Antibody side chains against a sigma-70-like protein

The target is a sigma-70-like protein from Dinghuibacter, or possibly one domain of it. The site is a largely helical surface where aromatic side chains lie among charged and polar ones.

Target sequence: MKERNTHLLDVADVPEDTLISLMKAGETKAYRYFFWEYADYVNTLAHSLLSNPEDAQVVMQQIMRDVWTKRKTSWLKAPLKPFLYREVYRQCQPFLEGKRRASLLGRLFRP

The binder is an antibody Fv, starting from these heavy and light chains: VH: EVQLVESGGGLVQPGGSLRLSCAASGFTFSFYDDHWVRQAPGKGLEWVASIFKIIDSTSYADSVKGRFTISADTSKNTAYLQMNSLRAEDTAVYYCARERRLYFAYWGQGTLVTVSS VL: DIQMTQSPSSLSASVGDRVTITCRASQSISSFLAWYQQKPGKAPKLLIYSASSLESGVPSRFSGSRSGTDFTLTISSLQPEDFATYYCQQNYGDAATFGQGTKVEIK

Numbering runs sequentially along each chain, not by an antibody scheme. Binder residues are marked heavy or light, and all others belong to the target. Every structure and outcome here is a computed prediction, unverified by measurement. Each mutant is made from, and compared with, the working design, the best one so far.

What do phenylalanine in place of heavy Ile54 and lysine in place of heavy Arg101 do to the interaction? They are predicted to tighten it. In CDR-H2, heavy Ile54 rests on Tyr31 alone, whereas the ring also reaches Phe35, Gln61, Met64 and Arg65. In CDR-H3, the lysine loses the arginine's salt bridge to Glu37 and only grazes Trp36. The binder shifts, bringing heavy Phe52 against Tyr31 and Phe35. Broader aromatic packing is a plausible cause, though neither swap can be credited alone. Both enter the working design.

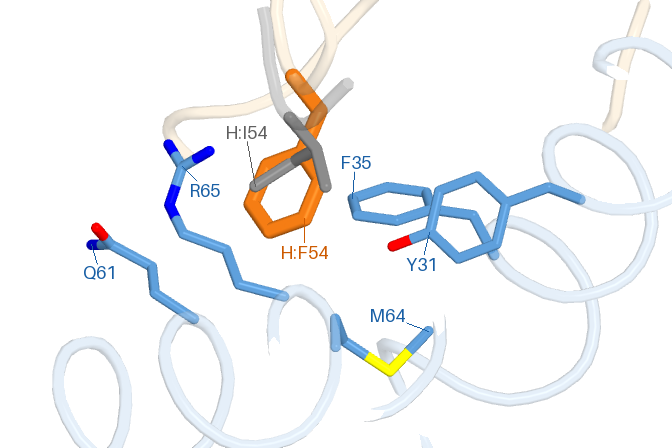
Phenylalanine (new, orange) in place of heavy Ile54 (old, gray), with target Tyr31, Phe35, Gln61, Met64 and Arg65 in blue. Dashes in these pictures mark polar contacts in a single prediction; only those that persist from model to model count as bonds in the text.

Say we put leucine in place of heavy Phe54: gain, loss, or no real change in binding? No real change is predicted. Leucine loses Met64 but keeps the ring's other partners, while heavy Phe52 slips off Tyr31 and Phe35. A sizeable aliphatic side chain can apparently cover much the same patch. Phenylalanine stays.

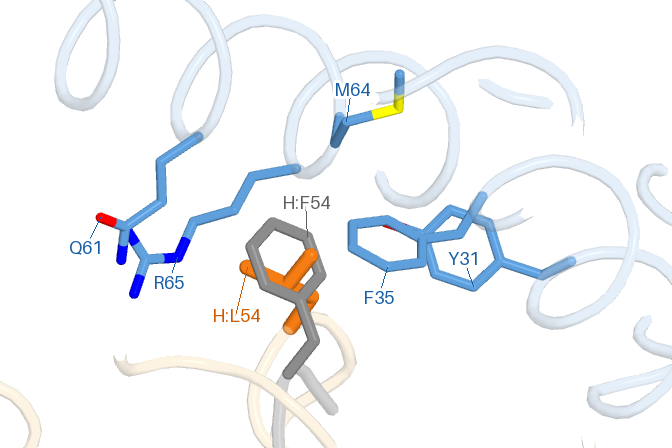
Leucine in place of heavy Phe54, with target Tyr31, Phe35, Gln61, Met64 and Arg65.

Is a mutant with lysine in place of heavy Asp33 worth pursuing? Not for predicted binding, which is about the same. The CDR-H1 aspartate forms a salt bridge with Arg32; lysine lies against that arginine despite their like charges, and nearby contacts rearrange. Tolerance of a charge reversal suggests the bridge is worth little overall. The swap is dropped.

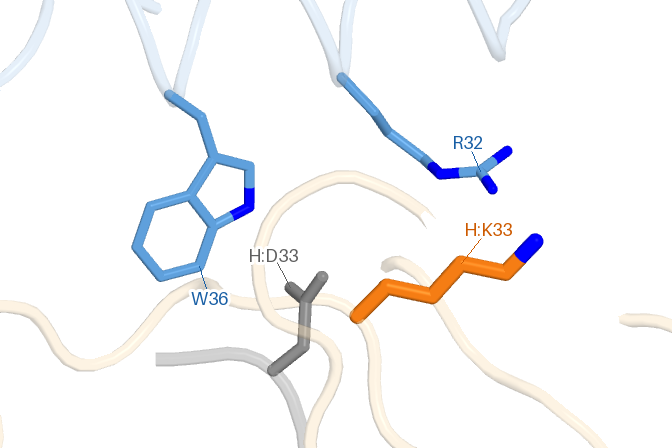
Lysine in place of heavy Asp33, with target Arg32 and Trp36.

What do lysine in place of light Ser30 and leucine in place of light Tyr92 do to the interaction? Nothing notable; it holds in the model. Neither side chain at light 30, in CDR-L1, makes lasting contact, and both at light 92, in CDR-L3, merely brush Lys29. With so little at stake, a tie is unsurprising. Neither swap is kept.

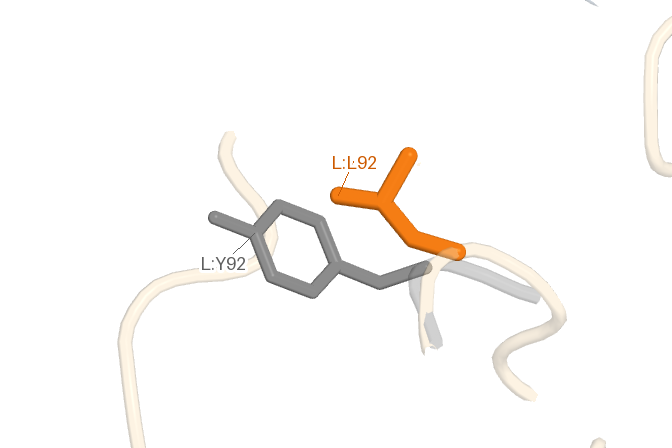
Leucine in place of light Tyr92, with the old binder laid onto the new pose and no target residue near enough to draw.

Suppose we put aspartate in place of heavy Phe52 and serine in place of heavy Phe54: how does binding move? The prediction is a large loss. Between them, these CDR-H2 rings cover Tyr31, Arg32, Phe35 and Met64, among others, and the mutant cannot be placed reliably on the target. Small polar groups probably cannot replace that packing, though the blame cannot be divided. Both rings stay.

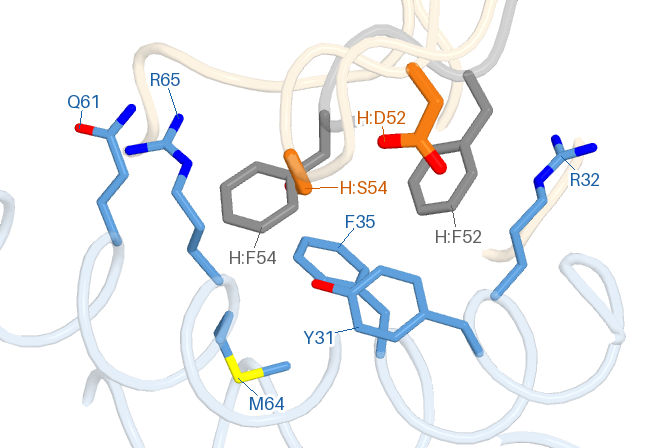
Aspartate in place of heavy Phe52 and serine in place of heavy Phe54, with target Tyr31, Arg32, Phe35 and Met64.

Is it worth pursuing aspartate in place of heavy Ile55 together with isoleucine in place of light Tyr92? No, this mutant is predicted to bind far worse. Heavy Ile55, in CDR-H2, nestles against Tyr31 and Trp68, while light Tyr92 only skims Lys29. The mutant has no trustworthy pose. A charge beside those aromatic rings is the likelier culprit, but the pair cannot prove it. Both swaps are discarded.

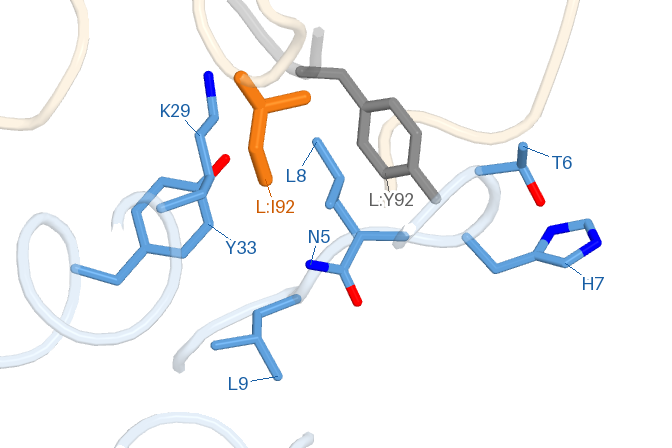
Isoleucine in place of light Tyr92, laid onto the earlier pose, with target Leu8, Lys29 and Tyr33.

What does tryptophan in place of light Phe32 do to the interaction? Little, by the prediction. The larger CDR-L1 ring leaves Val11 for Lys29 and Tyr33, and contacts with Arg4 and Asp10 appear elsewhere. These changes seem to balance out, and phenylalanine remains.

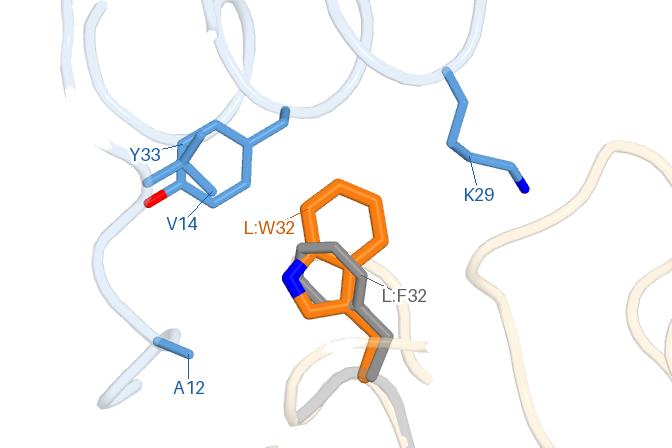
Tryptophan in place of light Phe32, with the old binder laid onto the new pose, beside target Val14, Lys29 and Tyr33.

Say we put glutamine in place of heavy Ile55: gain, loss, or neither? A large predicted loss. Isoleucine sits against Tyr31 and Trp68, but with glutamine no dependable complex emerges. Since this swap is alone and uncharged, polarity or the loss of isoleucine's shape looks sufficient to do the damage, which also fits the aspartate mutant. Isoleucine stays.

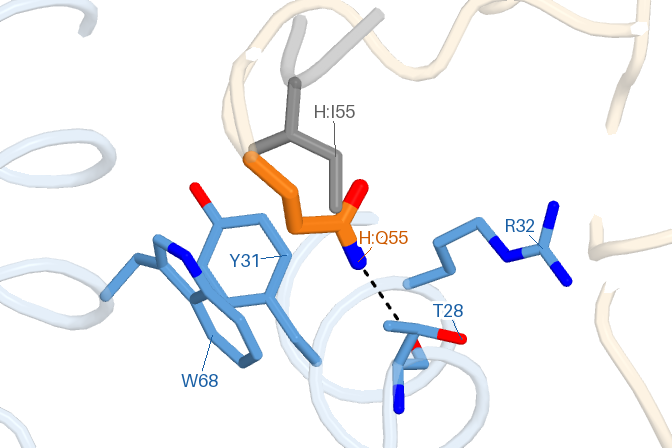
Glutamine in place of heavy Ile55, with target Thr28, Tyr31, Arg32 and Trp68.

Is the mutant with valine in place of heavy Asp33 worth pursuing? Yes, it is predicted to bind better. Valine trades the salt bridge for nonpolar contact with Arg32. As the binder resettles, heavy Lys101 pairs with Glu37 and heavy Leu102 meets Lys29, though heavy Phe29 leaves Trp36. Charges are costly to strip of water, which may be why a small neutral group beats both aspartate and lysine. Valine joins the working design.

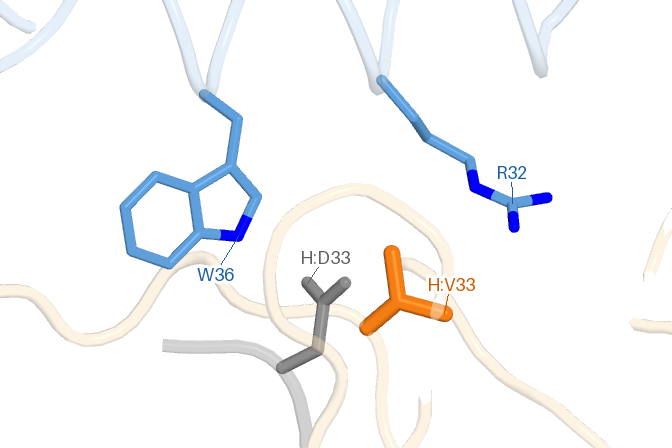
Valine in place of heavy Asp33, with target Arg32 and Trp36.

What does isoleucine in place of light Tyr92 do on its own? It tightens the modelled interaction. The tyrosine by now has a backbone hydrogen bond to Lys29, which isoleucine only brushes, so local contacts do not explain the gain. It may come from a shift that returns heavy Phe29 to Trp36. The result also points to heavy Asp55 as the trouble in the earlier pair. The swap is carried forward.

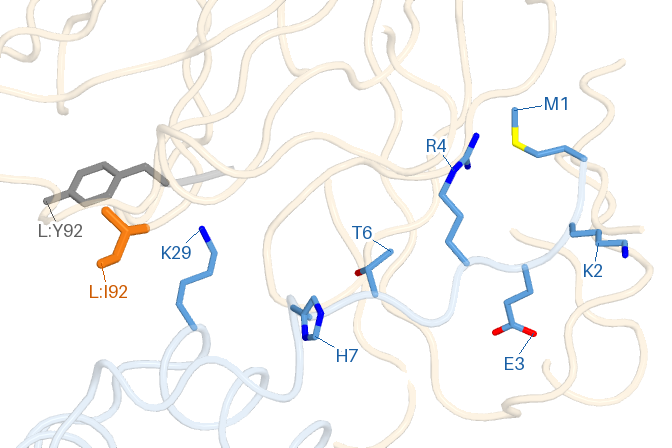
Isoleucine in place of light Tyr92, with target Thr6, His7 and Lys29.

Suppose we put tyrosine in place of heavy Phe31 and tryptophan in place of light Phe32: gain, loss, or no real change? No real change in computed binding. The CDR-H1 tyrosine keeps Phe35 and Gln61 and adds a hydrogen bond to the latter; the tryptophan keeps Val14 and adds Tyr33. Extra contacts need not bring a net benefit, and neither swap is adopted.

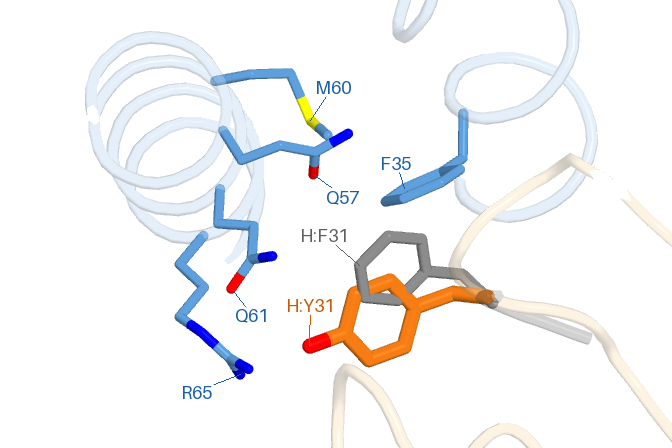
Tyrosine in place of heavy Phe31, with target Phe35, Gln57, Met60 and Gln61.

Is threonine in place of heavy Ser57 worth pursuing? Not for binding, which is predicted to be unchanged. Both CDR-H2 side chains only graze Thr28, so the added methyl seems to find little to bury. Serine remains.

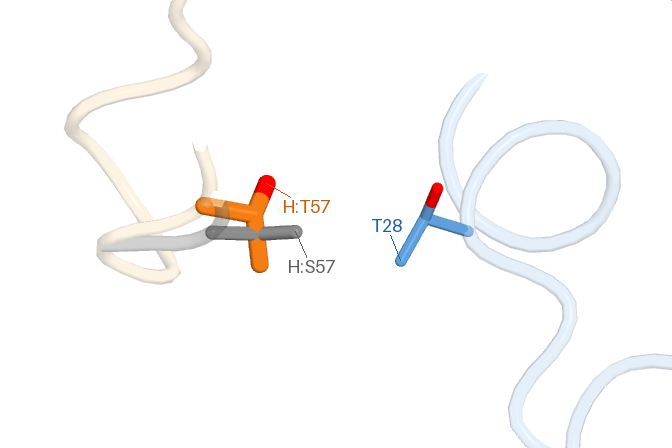
Threonine in place of heavy Ser57, with target Thr28.

What does tyrosine in place of heavy Phe31 do by itself? The predicted interaction simply holds. The ring retains Phe35 and Gln61, adds Met60, and gains hydrogen bonds to Gln57 and Gln61. Those bonds may only replace ones made with water. Phenylalanine is retained.

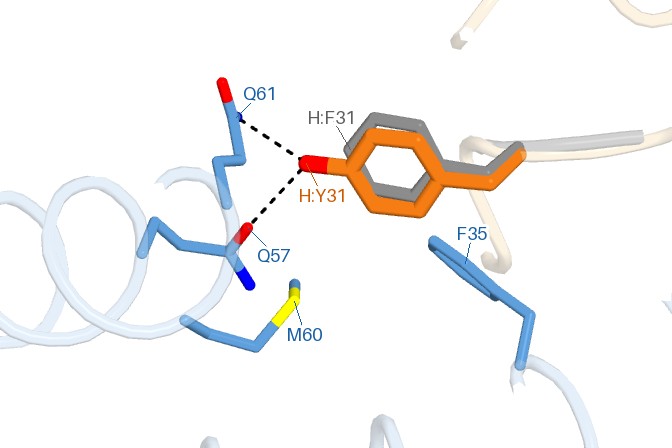
Tyrosine in place of heavy Phe31, with target Phe35, Gln57, Met60 and Gln61.

Say we put phenylalanine in place of heavy Tyr32: which way does binding go? Neither way, in the model. The CDR-H1 tyrosine hydrogen-bonds to Glu3 and leans on Trp36, while phenylalanine holds no lasting contact. Those interactions appear dispensable, but tyrosine stays.

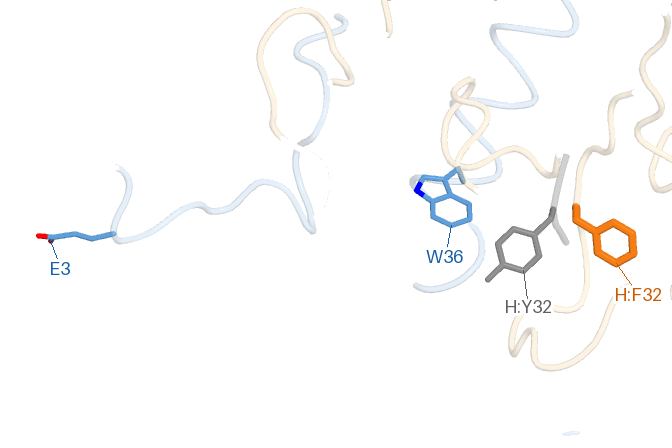
Phenylalanine in place of heavy Tyr32, with target Glu3 and Trp36.

Is valine in place of heavy Phe54 worth pursuing? No, predicted binding is far worse. Valine gives up Phe35, Gln61 and Met64 and scarcely reaches Tyr31 and Arg65. The binder moves, pulling heavy Phe29 off Trp36 and light Phe32 off Val14. Since leucine is tolerated, reach probably matters here as well as hydrophobicity. The ring stays.

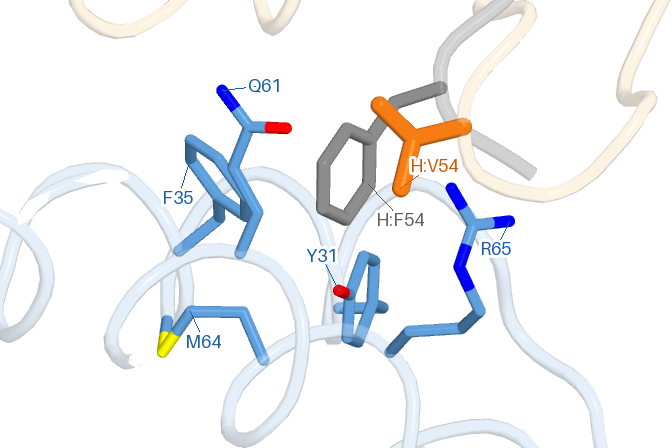
Valine in place of heavy Phe54, with target Tyr31, Phe35, Gln61, Met64 and Arg65.

What does valine in place of light Ser56 do to the interaction? Nothing notable is predicted. This CDR-L2 serine has only a glancing contact with Arg4, and valine has no steady partner. The position seems too peripheral to matter, and the swap is dropped.

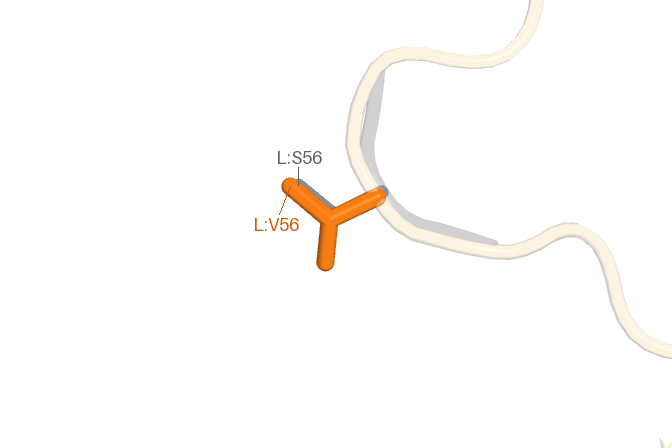
Valine in place of light Ser56, with the old binder laid onto the new pose and no target residue near enough to draw.

Suppose we put tryptophan in place of heavy Tyr103: gain, loss, or neither? Neither, as computed. The CDR-H3 tyrosine just skims Leu8, tryptophan finds no stable contact, and light Phe32 drifts off Val14. The extra bulk apparently has nothing to fill, so tyrosine remains.

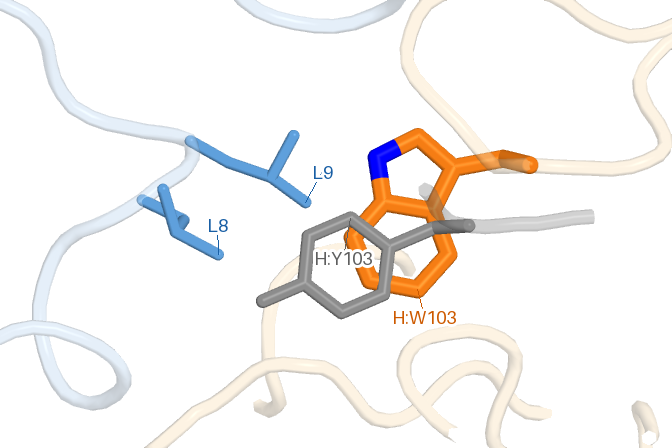
Tryptophan in place of heavy Tyr103, with target Leu8 and Leu9.

The best design overall carries heavy Val33, heavy Phe54, heavy Lys101 and light Ile92. It is predicted to bind far better than the starting design, although confidence in its interface is only moderate.

Final sequences: VH: EVQLVESGGGLVQPGGSLRLSCAASGFTFSFYVDHWVRQAPGKGLEWVASIFKFIDSTSYADSVKGRFTISADTSKNTAYLQMNSLRAEDTAVYYCARERKLYFAYWGQGTLVTVSS VL: DIQMTQSPSSLSASVGDRVTITCRASQSISSFLAWYQQKPGKAPKLLIYSASSLESGVPSRFSGSRSGTDFTLTISSLQPEDFATYYCQQNIGDAATFGQGTKVEIK

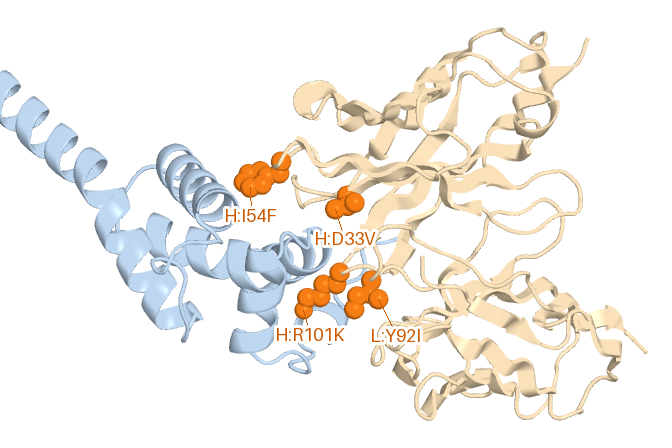
The whole final complex, with the target pale blue, the binder pale orange and side chains that differ from the start as orange spheres.

For this target, the predictions favor a hydrophobic CDR-H2: a large side chain at heavy 54, phenylalanine or leucine, spanning Tyr31 and Phe35, and isoleucine at heavy 55 against Tyr31 and Trp68. Heavy Phe52 and the rings at heavy 29 and 31 extend that packing, though their separate worth is untested. Beside Arg32, they favor small, nonpolar valine at heavy 33, leaving the salt bridge to heavy Glu99. Heavy Lys101 pairs with Glu37 but is never tested alone, and isoleucine is preferred to tyrosine at light 92 for reasons that remain unclear.

The predictions argue against polar or charged side chains at heavy 55, a short one at heavy 54, and small polar replacements for both CDR-H2 rings together. Extra bulk at the rim and extra hydrogen bonds from heavy 31 bring no modelled gain.